Engineer: The target is the FeoA domain protein from Clostridia: MKNIMKLSEVPVNYTAKIINNHLKGLPKQRLLDLGIIKGSKIYVLRKSAWGDPTAYFVKGTCIALRVEEANNIEVELWD

The starting antibody Fv, numbered sequentially along each chain (H: heavy, L: light), is: VH: EVQLVESGGGLVQPGGSLRLSCAASGFTLRDYIMHWVRQAPGKGLEWVASILAKVNLISYADSVKGRFTISADTSKNTAYLQMNSLRAEDTAVYYCARQSLRPGDGDDEYYYWGQGTLVTVSS VL: DIQMTQSPSSLSASVGDRVTITCRASQSVFDELAWYQQKPGKAPKLLIYSDTILQSGVPSRFSGSRSGTDFTLTISSLQPEDFATYYCQQFDILLFRWTFGQGTKVEIK

Computed backbone of the complex, before any changes:
């Protein structure tokens, strides 16, 4: 069985696959509008110097997610 | 020891093409963001293009989009800048630079620059 | 896009002077700012990264600070080898690009 983890726990330079999106409201709709859904591969690009937010590369674009947002996304490591 | 060695510069006529190489050693290029930056004579630094080869994440400055192509050959640990339809305003020293994916702990490896290669576009 | 406005464009100073160079971002930046020194005919040399962290091997007279969208490079006591051009640089992670300030030329008075 592959380990399910929070997106916020994925280290920089790793790719993960989205399993569940537990976000609500506008944050969830933002990801859906970008085509970011279950099965999408998401690469952890960089953390800010303060450790939050984190930049991700997914569906051809870079997005920033705060730790609170990333905590609500379950993933498994793809690499 | 980290090294970046740019090569491929030279004199070229307007409308011509040139390919620059950035040979990397002392690190695995695939795992770093690689940049091309240019500096026209007497002018400031101008970012040109970036690549993260691991996921093929690429971006270009508006001034070169459609004419320049950044690429990497990870088996040769080398980044490239293919420059087509060259113009006089492309005359510059071209630097490659490496950027770490993690903020550094005080090491000199967070941003690292090569020595540059001169490109002159002149009739 | 984040615009970086660097000031002054040039300054004249004497050895021993305290020198301050400012970069202002047009909006809050996701990533941190770096400062470079460049002498004629040479590649830029990293001085400061992550707003305030001194690069290994750079003299302690160089320091960086941040207040909101204002970033400052300070040379506490200018030395003869510090006459050069200085650039700020920011990585715009969401657009995946670098942005440079216009540069500040520090000349001997």
């Amino acid at each position: 069985m592959k380990n399910i983890m929070k997106l916020s726990e994925v280290p920089v330079n790793y790719t993960a696959k989205i399993i569940n999106n537990h976000l609500k409201g506008l944050p969830k709709q933002r990801l859906l509008d970008l085509g970011i859904i279950k099965g999408s591969k998401i690469y952890v690009l960089r953390k800010s110097a303060w450790g939050d937010p984190t930049a991700y590369f997914v569906k051809g674009t870079c997005i920033a997610l705060r730790v609170e947002e990333a905590n609500n996304i379950e993933v498994e490591l793809w690499d | 020891e980290v090294q970046l060695v740019e090569s491929g510069g030279g004199l070229v006529q307007p409308g011509g093409s040139l390919r620059l190489s950035c040979a990397a050693s002392g690190f695995t290029l695939r795992d770093y963001i690689m940049h091309w930056v240019r500096q026209a004579p007497g002018k400031g630094l101008e970012w040109v293009a970036s690549i993260l080869a691991k996921v093929n994440l690429i971006s270009y400055a508006d001034s070169v989009k459609g004419r320049f192509t950044i690429s990497a050959d990870t088996s040769k640990n080398t980044a490239y800048l293919q420059m087509n339809s060259l113009r006089a305003e492309d005359t510059a020293v071209y630097y490659c630079a490496r950027q770490s994916l993690r903020p550094g702990d005080g090491d000199d490896e967070y941003y690292y620059w090569g020595q540059g290669t001169l490109v002159t576009v002149s009739s | 896009d984040i615009q970086m406005t660097q000031s002054p464009s040039s300054l004249s100073a004497s050895v021993g002077d305290r020198v301050t160079i400012t970069c202002r971002a047009s909006q809050s930046v996701f990533d941190e700012l770096a400062w470079y020194q460049q002498k004629p005919g040479k590649a830029p040399k990293l001085l400061i990264y992550s707003d305030t962290i001194l690069q290994s091997g750079v003299p302690s007279r160089f320091s960086g600070s941040r207040s909101g969208t204002d970033f400052t490079l300070t040379i506490s006591s200018l030395q003869p080898e510090d006459f050069a051009t200085y650039y700020c640089q920011q990585f715009d992670i969401l657009l995946f690009r670098w942005t440079f300030g216009q540069g500040t030329k520090v000349e001997i008075k």

Analyst: The structures and binding effects, however plausible, are only predictions.

Engineer: What does H:L57V+H:S100D+H:D108E do?

Analyst: It is a poorer predicted binder than the start. In CDR-H2, H:L57 rests against target L45, F57 and C62, whereas valine reaches only F57. In CDR-H3, H:D100 keeps the backbone hydrogen bond to target R46, and position 108 makes no lasting contact either way. Lost hydrophobic packing is a plausible cause, though no substitution is isolated.

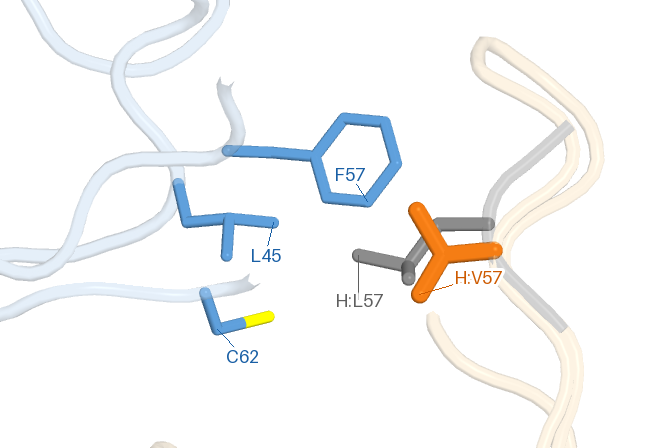
H:L57V beside target L45, F57 and C62, with the old side chain gray, the new one orange and target residues blue. These views use one predicted model apiece and draw its polar contacts as dashes; the text goes by what most predictions agree on, which may be fewer bonds.

Engineer: And L:L94W, in CDR-L3?

Analyst: That comes out far behind in the prediction. Leucine fits against the target strand at C62, I63 and A64, but with tryptophan the complex cannot be placed reliably. The double ring may be too bulky there.

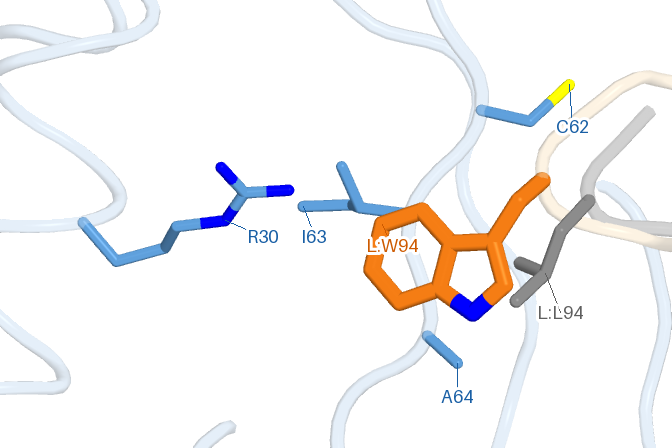
L:L94W with target R30, C62, I63 and A64.

Engineer: How does H:L57W fare?

Analyst: It is a predicted loss. Tryptophan covers target L45, F57 and C62, as leucine does. Elsewhere, H:K54 gains contact with target Y43 while L:L94 loses target A64, suggesting that the larger ring shifts the binder.

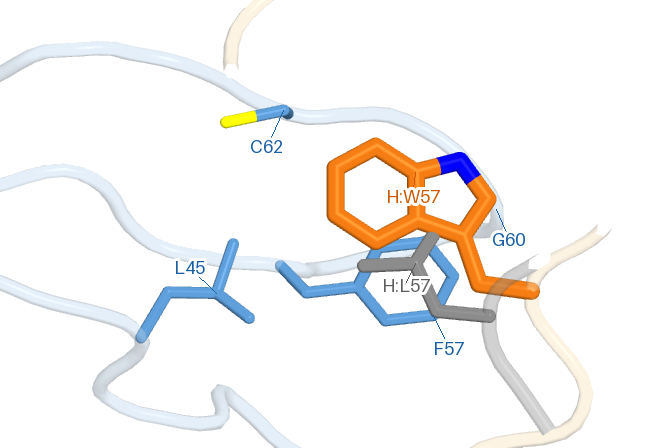
H:L57W with target L45, F57, G60 and C62.

Engineer: What about L:F30H, in CDR-L1?

Analyst: The prediction is about level, so the start remains the running best. Phenylalanine lies across target S48, P53, T54, A55 and A64, while the more polar histidine holds no steady contact. A new hydrogen bond from H:D31 to target N13, and packing of H:L101 against target V12, may compensate.

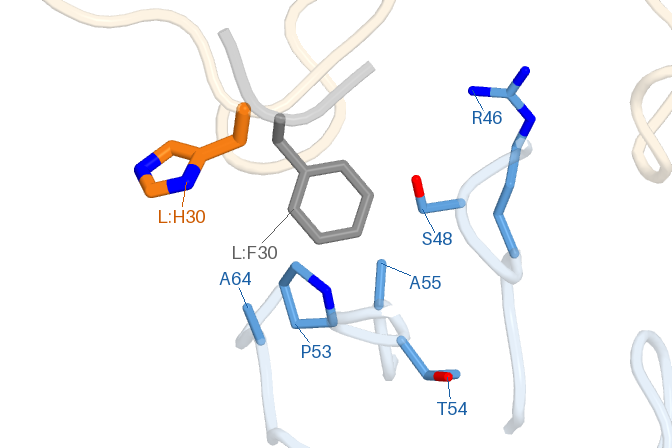
L:F30H with target S48, P53, T54, A55 and A64.

Engineer: What happens with H:L57M+L:F30G+L:L94S?

Analyst: This mutant is expected to be a far weaker binder. Three hydrophobic contact residues change together, and no dependable binding arrangement emerges. Glycine and serine remove much of the nonpolar surface that covers the target around A55 and A64, which probably matters, but the effects cannot be separated.

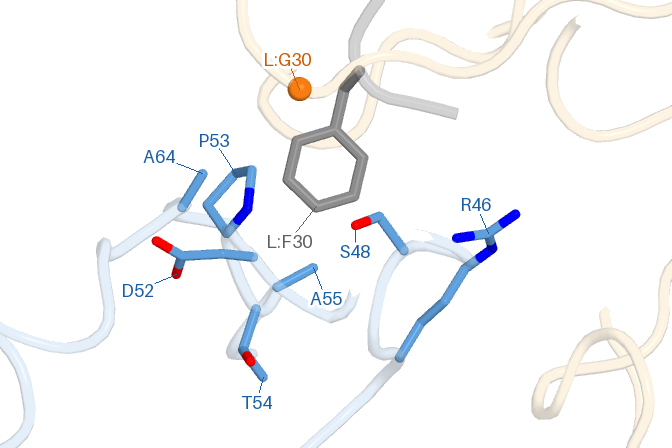
L:F30G with target S48, P53, T54, A55 and A64.

Engineer: And H:K54E+H:L57V+L:D31S?

Analyst: It is a large predicted loss. Originally, H:K54 in CDR-H2 hydrogen-bonds to the backbone of target N13, and L:D31 in CDR-L1 forms a salt bridge with target R46. The mutant reverses one charge, removes another and shortens H:L57. Its placement is too uncertain to show which matters most.

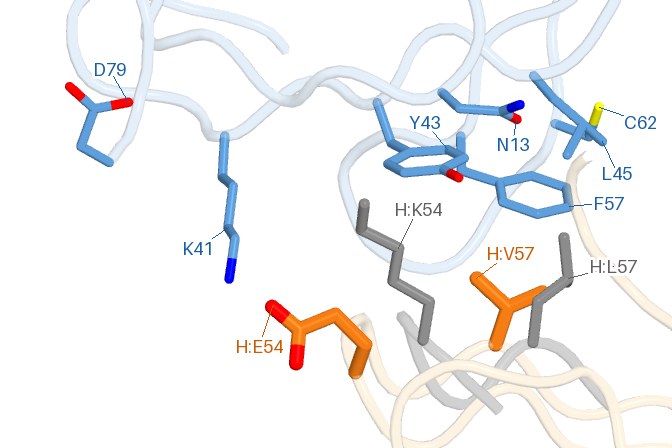
H:L57V and H:K54E with target N13, Y43, L45, F57 and C62.

Engineer: How about H:V55Y, in CDR-H2?

Analyst: It is a much poorer predicted binder. The compact valine sits against the rings of target Y43 and F57. Tyrosine yields no trustworthy complex, perhaps because a third ring crowds that spot.

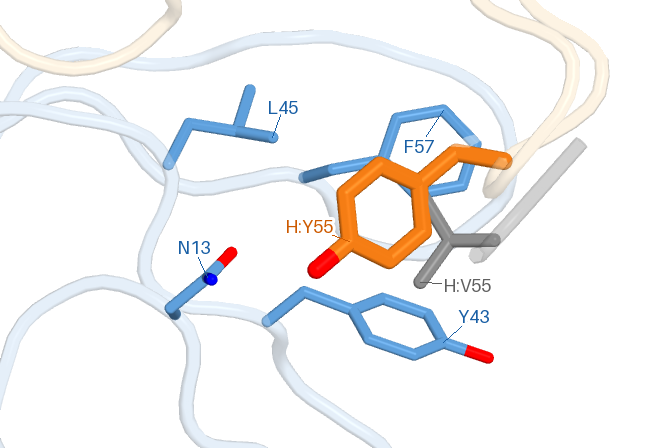
H:V55Y with target N13, Y43, L45 and F57.

Engineer: What does H:D31N do in CDR-H1?

Analyst: Predicted binding is essentially unchanged, and the substitution is not kept. Aspartate and asparagine both merely graze target N13, so the charge seems unimportant. H:L101 gains a backbone hydrogen bond to target R46 without evident benefit.

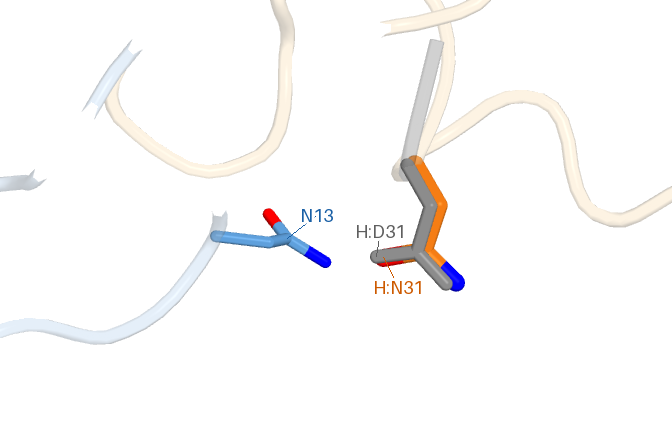
H:D31N beside target N13.

Engineer: And L:D31S alone?

Analyst: It comes out ahead in the prediction and becomes the running best. Serine gives up the packing and salt bridge with target R46, while H:K54 and L:I93 lose packing against target N13 and A55, respectively. However, backbone hydrogen bonds appear between H:L101 and target R46, and between L:V29 and target A49. Surface salt bridges often contribute little because charges must shed water to pair, so the exchange may be favorable.

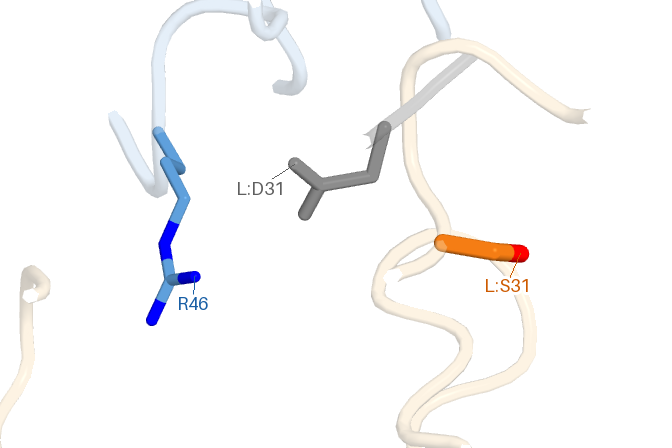
L:D31S beside target R46.

Engineer: With L:D31S carried forward, what does H:L57A do?

Analyst: The mutant is expected to be a weaker binder. Alanine touches target F57 but falls short of L45 and C62, just as valine does. Since tryptophan also trails, leucine's intermediate size appears to suit this patch.

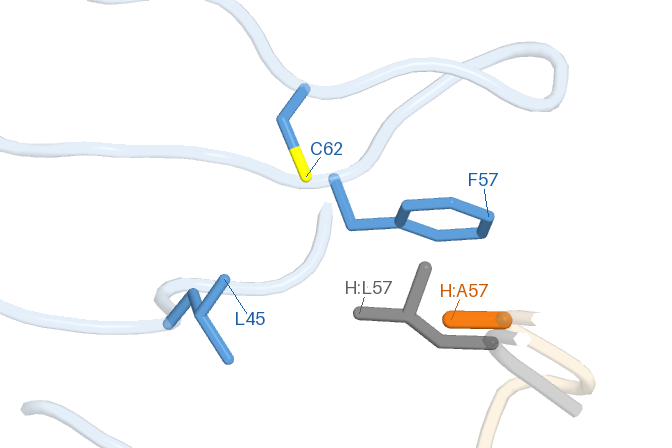
H:L57A with target L45, F57 and C62.

Engineer: What about H:S100H+H:L101N+H:Y110R, all in CDR-H3?

Analyst: They come out behind in the prediction. H:H100 makes a backbone hydrogen bond to target R46, which serine only brushes in the running best. H:N101 trades leucine's packing on target N13 and backbone bond to R46 for hydrogen bonds to N13 and Y43, and L:F91 gains contact with target R46. But H:R110 loses tyrosine's hydrogen bond to that arginine and brings a like charge, which may outweigh the additions, though it is not tested alone.

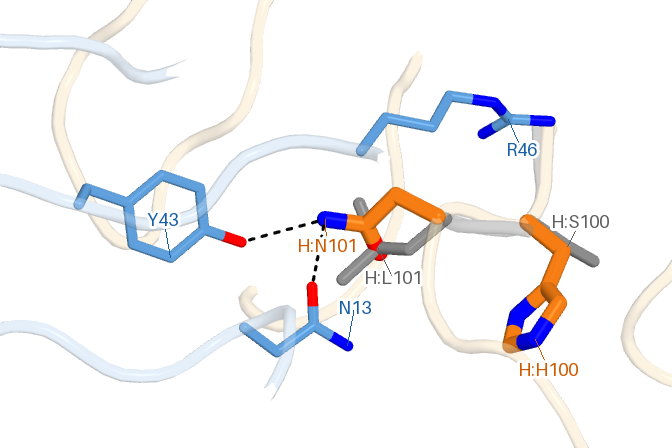
H:L101N and H:S100H with target N13, Y43 and R46.

Engineer: How does H:V55Y+H:P103E+L:V29N fare?

Analyst: The predicted loss is large. H:Y55 retains target Y43 and F57 and hydrogen-bonds to T15, while H:E103 in CDR-H3 turns a glancing contact with target R46 into a salt bridge. Yet H:L52 loses target Y43, H:K54 its bond to target N13, and H:L57 target L45. In CDR-L1, L:N29 drops valine's contacts with target S48, A49 and W50. Tyrosine may displace CDR-H2, consistent with its result alone.

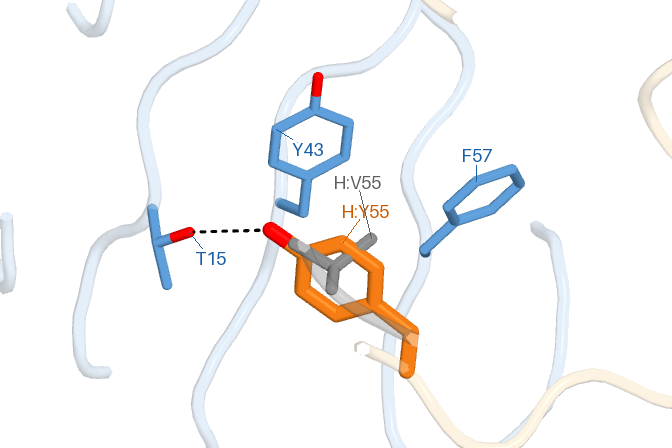
H:V55Y with target T15, Y43 and F57.

Engineer: And H:D31S+H:L101Y+H:P103M?

Analyst: This is a better predicted binder, and all three substitutions join the running best. H:Y101 still lies against target N13 but lacks leucine's backbone bond to R46. H:S31 now skims target N13, and H:M103 has no stable contact. Elsewhere, H:S100 regains its backbone bond to target R46, L:F30 reaches target K47 and L:F96 meets target L45, while L:V29 loses its contacts. The benefit may come from the loops resettling, and no single substitution can be credited.

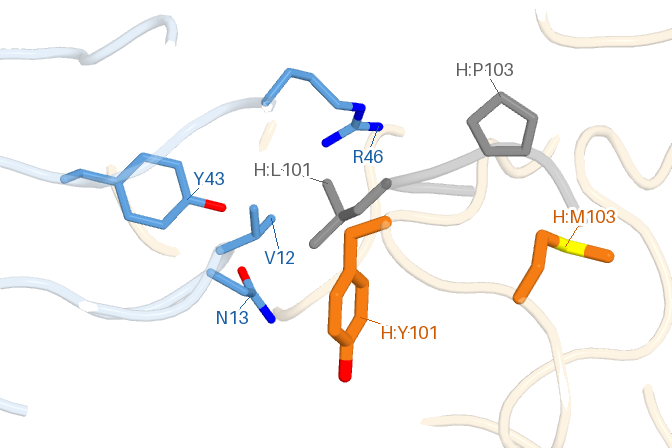
H:L101Y and H:P103M with target V12, N13, Y43 and R46.

Engineer: On that background, what does L:L94V do?

Analyst: It falls far behind in the prediction. Leucine's packing along target C62, I63 and A64 dwindles to faint contact with A55 and C62, and L:F96 loses target L45. Valine seems too short where tryptophan seems too large.

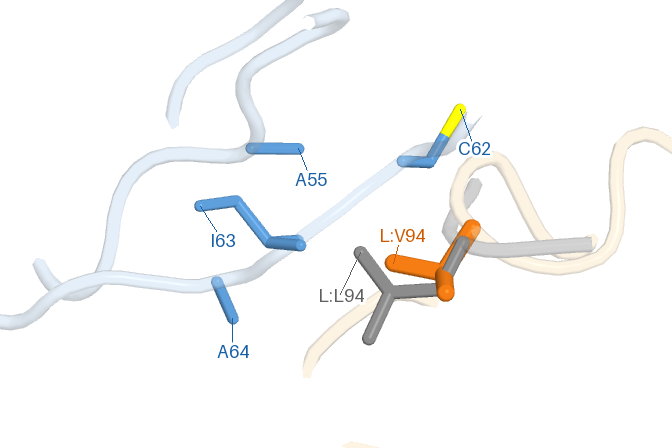
L:L94V with target A55, C62, I63 and A64.

Engineer: What about H:K54N?

Analyst: It is expected to be a much weaker binder. Asparagine still hydrogen-bonds to target N13, but lysine's bond to that residue's backbone is gone. L:F30 loses target K47 and L:F96 loses target L45, while H:L57 picks up target C62, a contact the running best lacks. Lysine's reach or charge may matter, but these contacts do not fully explain so large a drop.

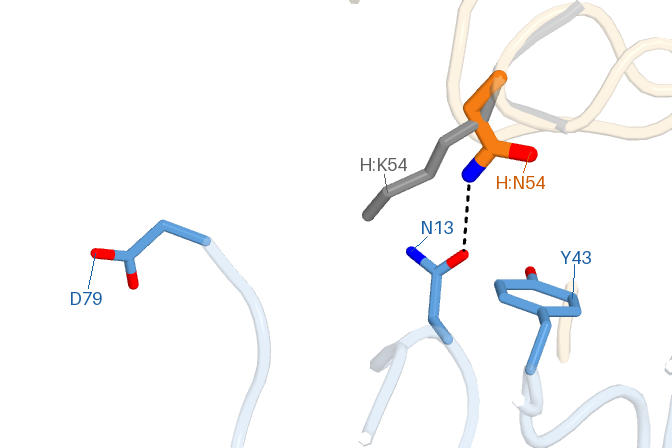
H:K54N with target N13, Y43 and D79.

Engineer: Which design is best overall?

Analyst: The one carrying H:D31S+H:L101Y+H:P103M+L:D31S is a far better predicted binder than the start, with a confidently modelled interface: VH: EVQLVESGGGLVQPGGSLRLSCAASGFTLRSYIMHWVRQAPGKGLEWVASILAKVNLISYADSVKGRFTISADTSKNTAYLQMNSLRAEDTAVYYCARQSYRMGDGDDEYYYWGQGTLVTVSS VL: DIQMTQSPSSLSASVGDRVTITCRASQSVFSELAWYQQKPGKAPKLLIYSDTILQSGVPSRFSGSRSGTDFTLTISSLQPEDFATYYCQQFDILLFRWTFGQGTKVEIK

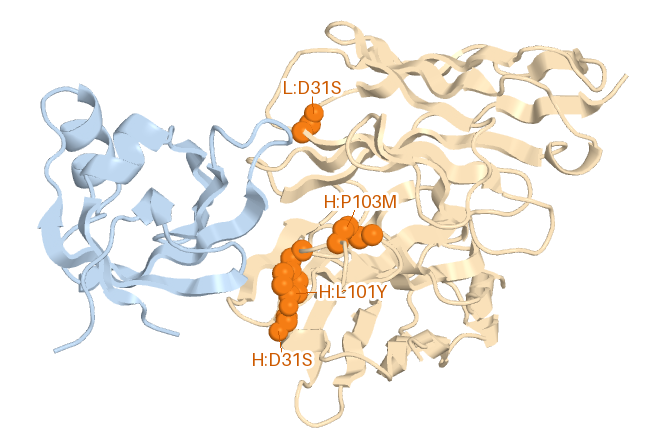
The final complex, with the target pale blue, the binder pale orange and side chains that differ from the start as orange spheres.

Engineer: What does this target want from a binder?

Analyst: The predictions favor closely fitted hydrophobic side chains on its strands: H:L52 on target Y43, compact H:V55 on Y43 and F57, H:L57 on L45 and F57, and L:L94 on C62, I63 and A64. L:I93 and L:F96 add cover over target L45. L:F30 spans the patch around target P53, although histidine is tolerated.

They also favor lysine at H:54 reaching the backbone of target N13, with H:Y101 packed against that residue. Target R46 appears well served by neutral hydrogen-bond partners, H:Y110 and the H:S100 backbone, without an acid at L:31.

The predictions argue against shrinking or enlarging H:L57 or L:L94, putting a bulky ring at H:55, replacing H:K54, or adding polar contacts at the expense of this packing.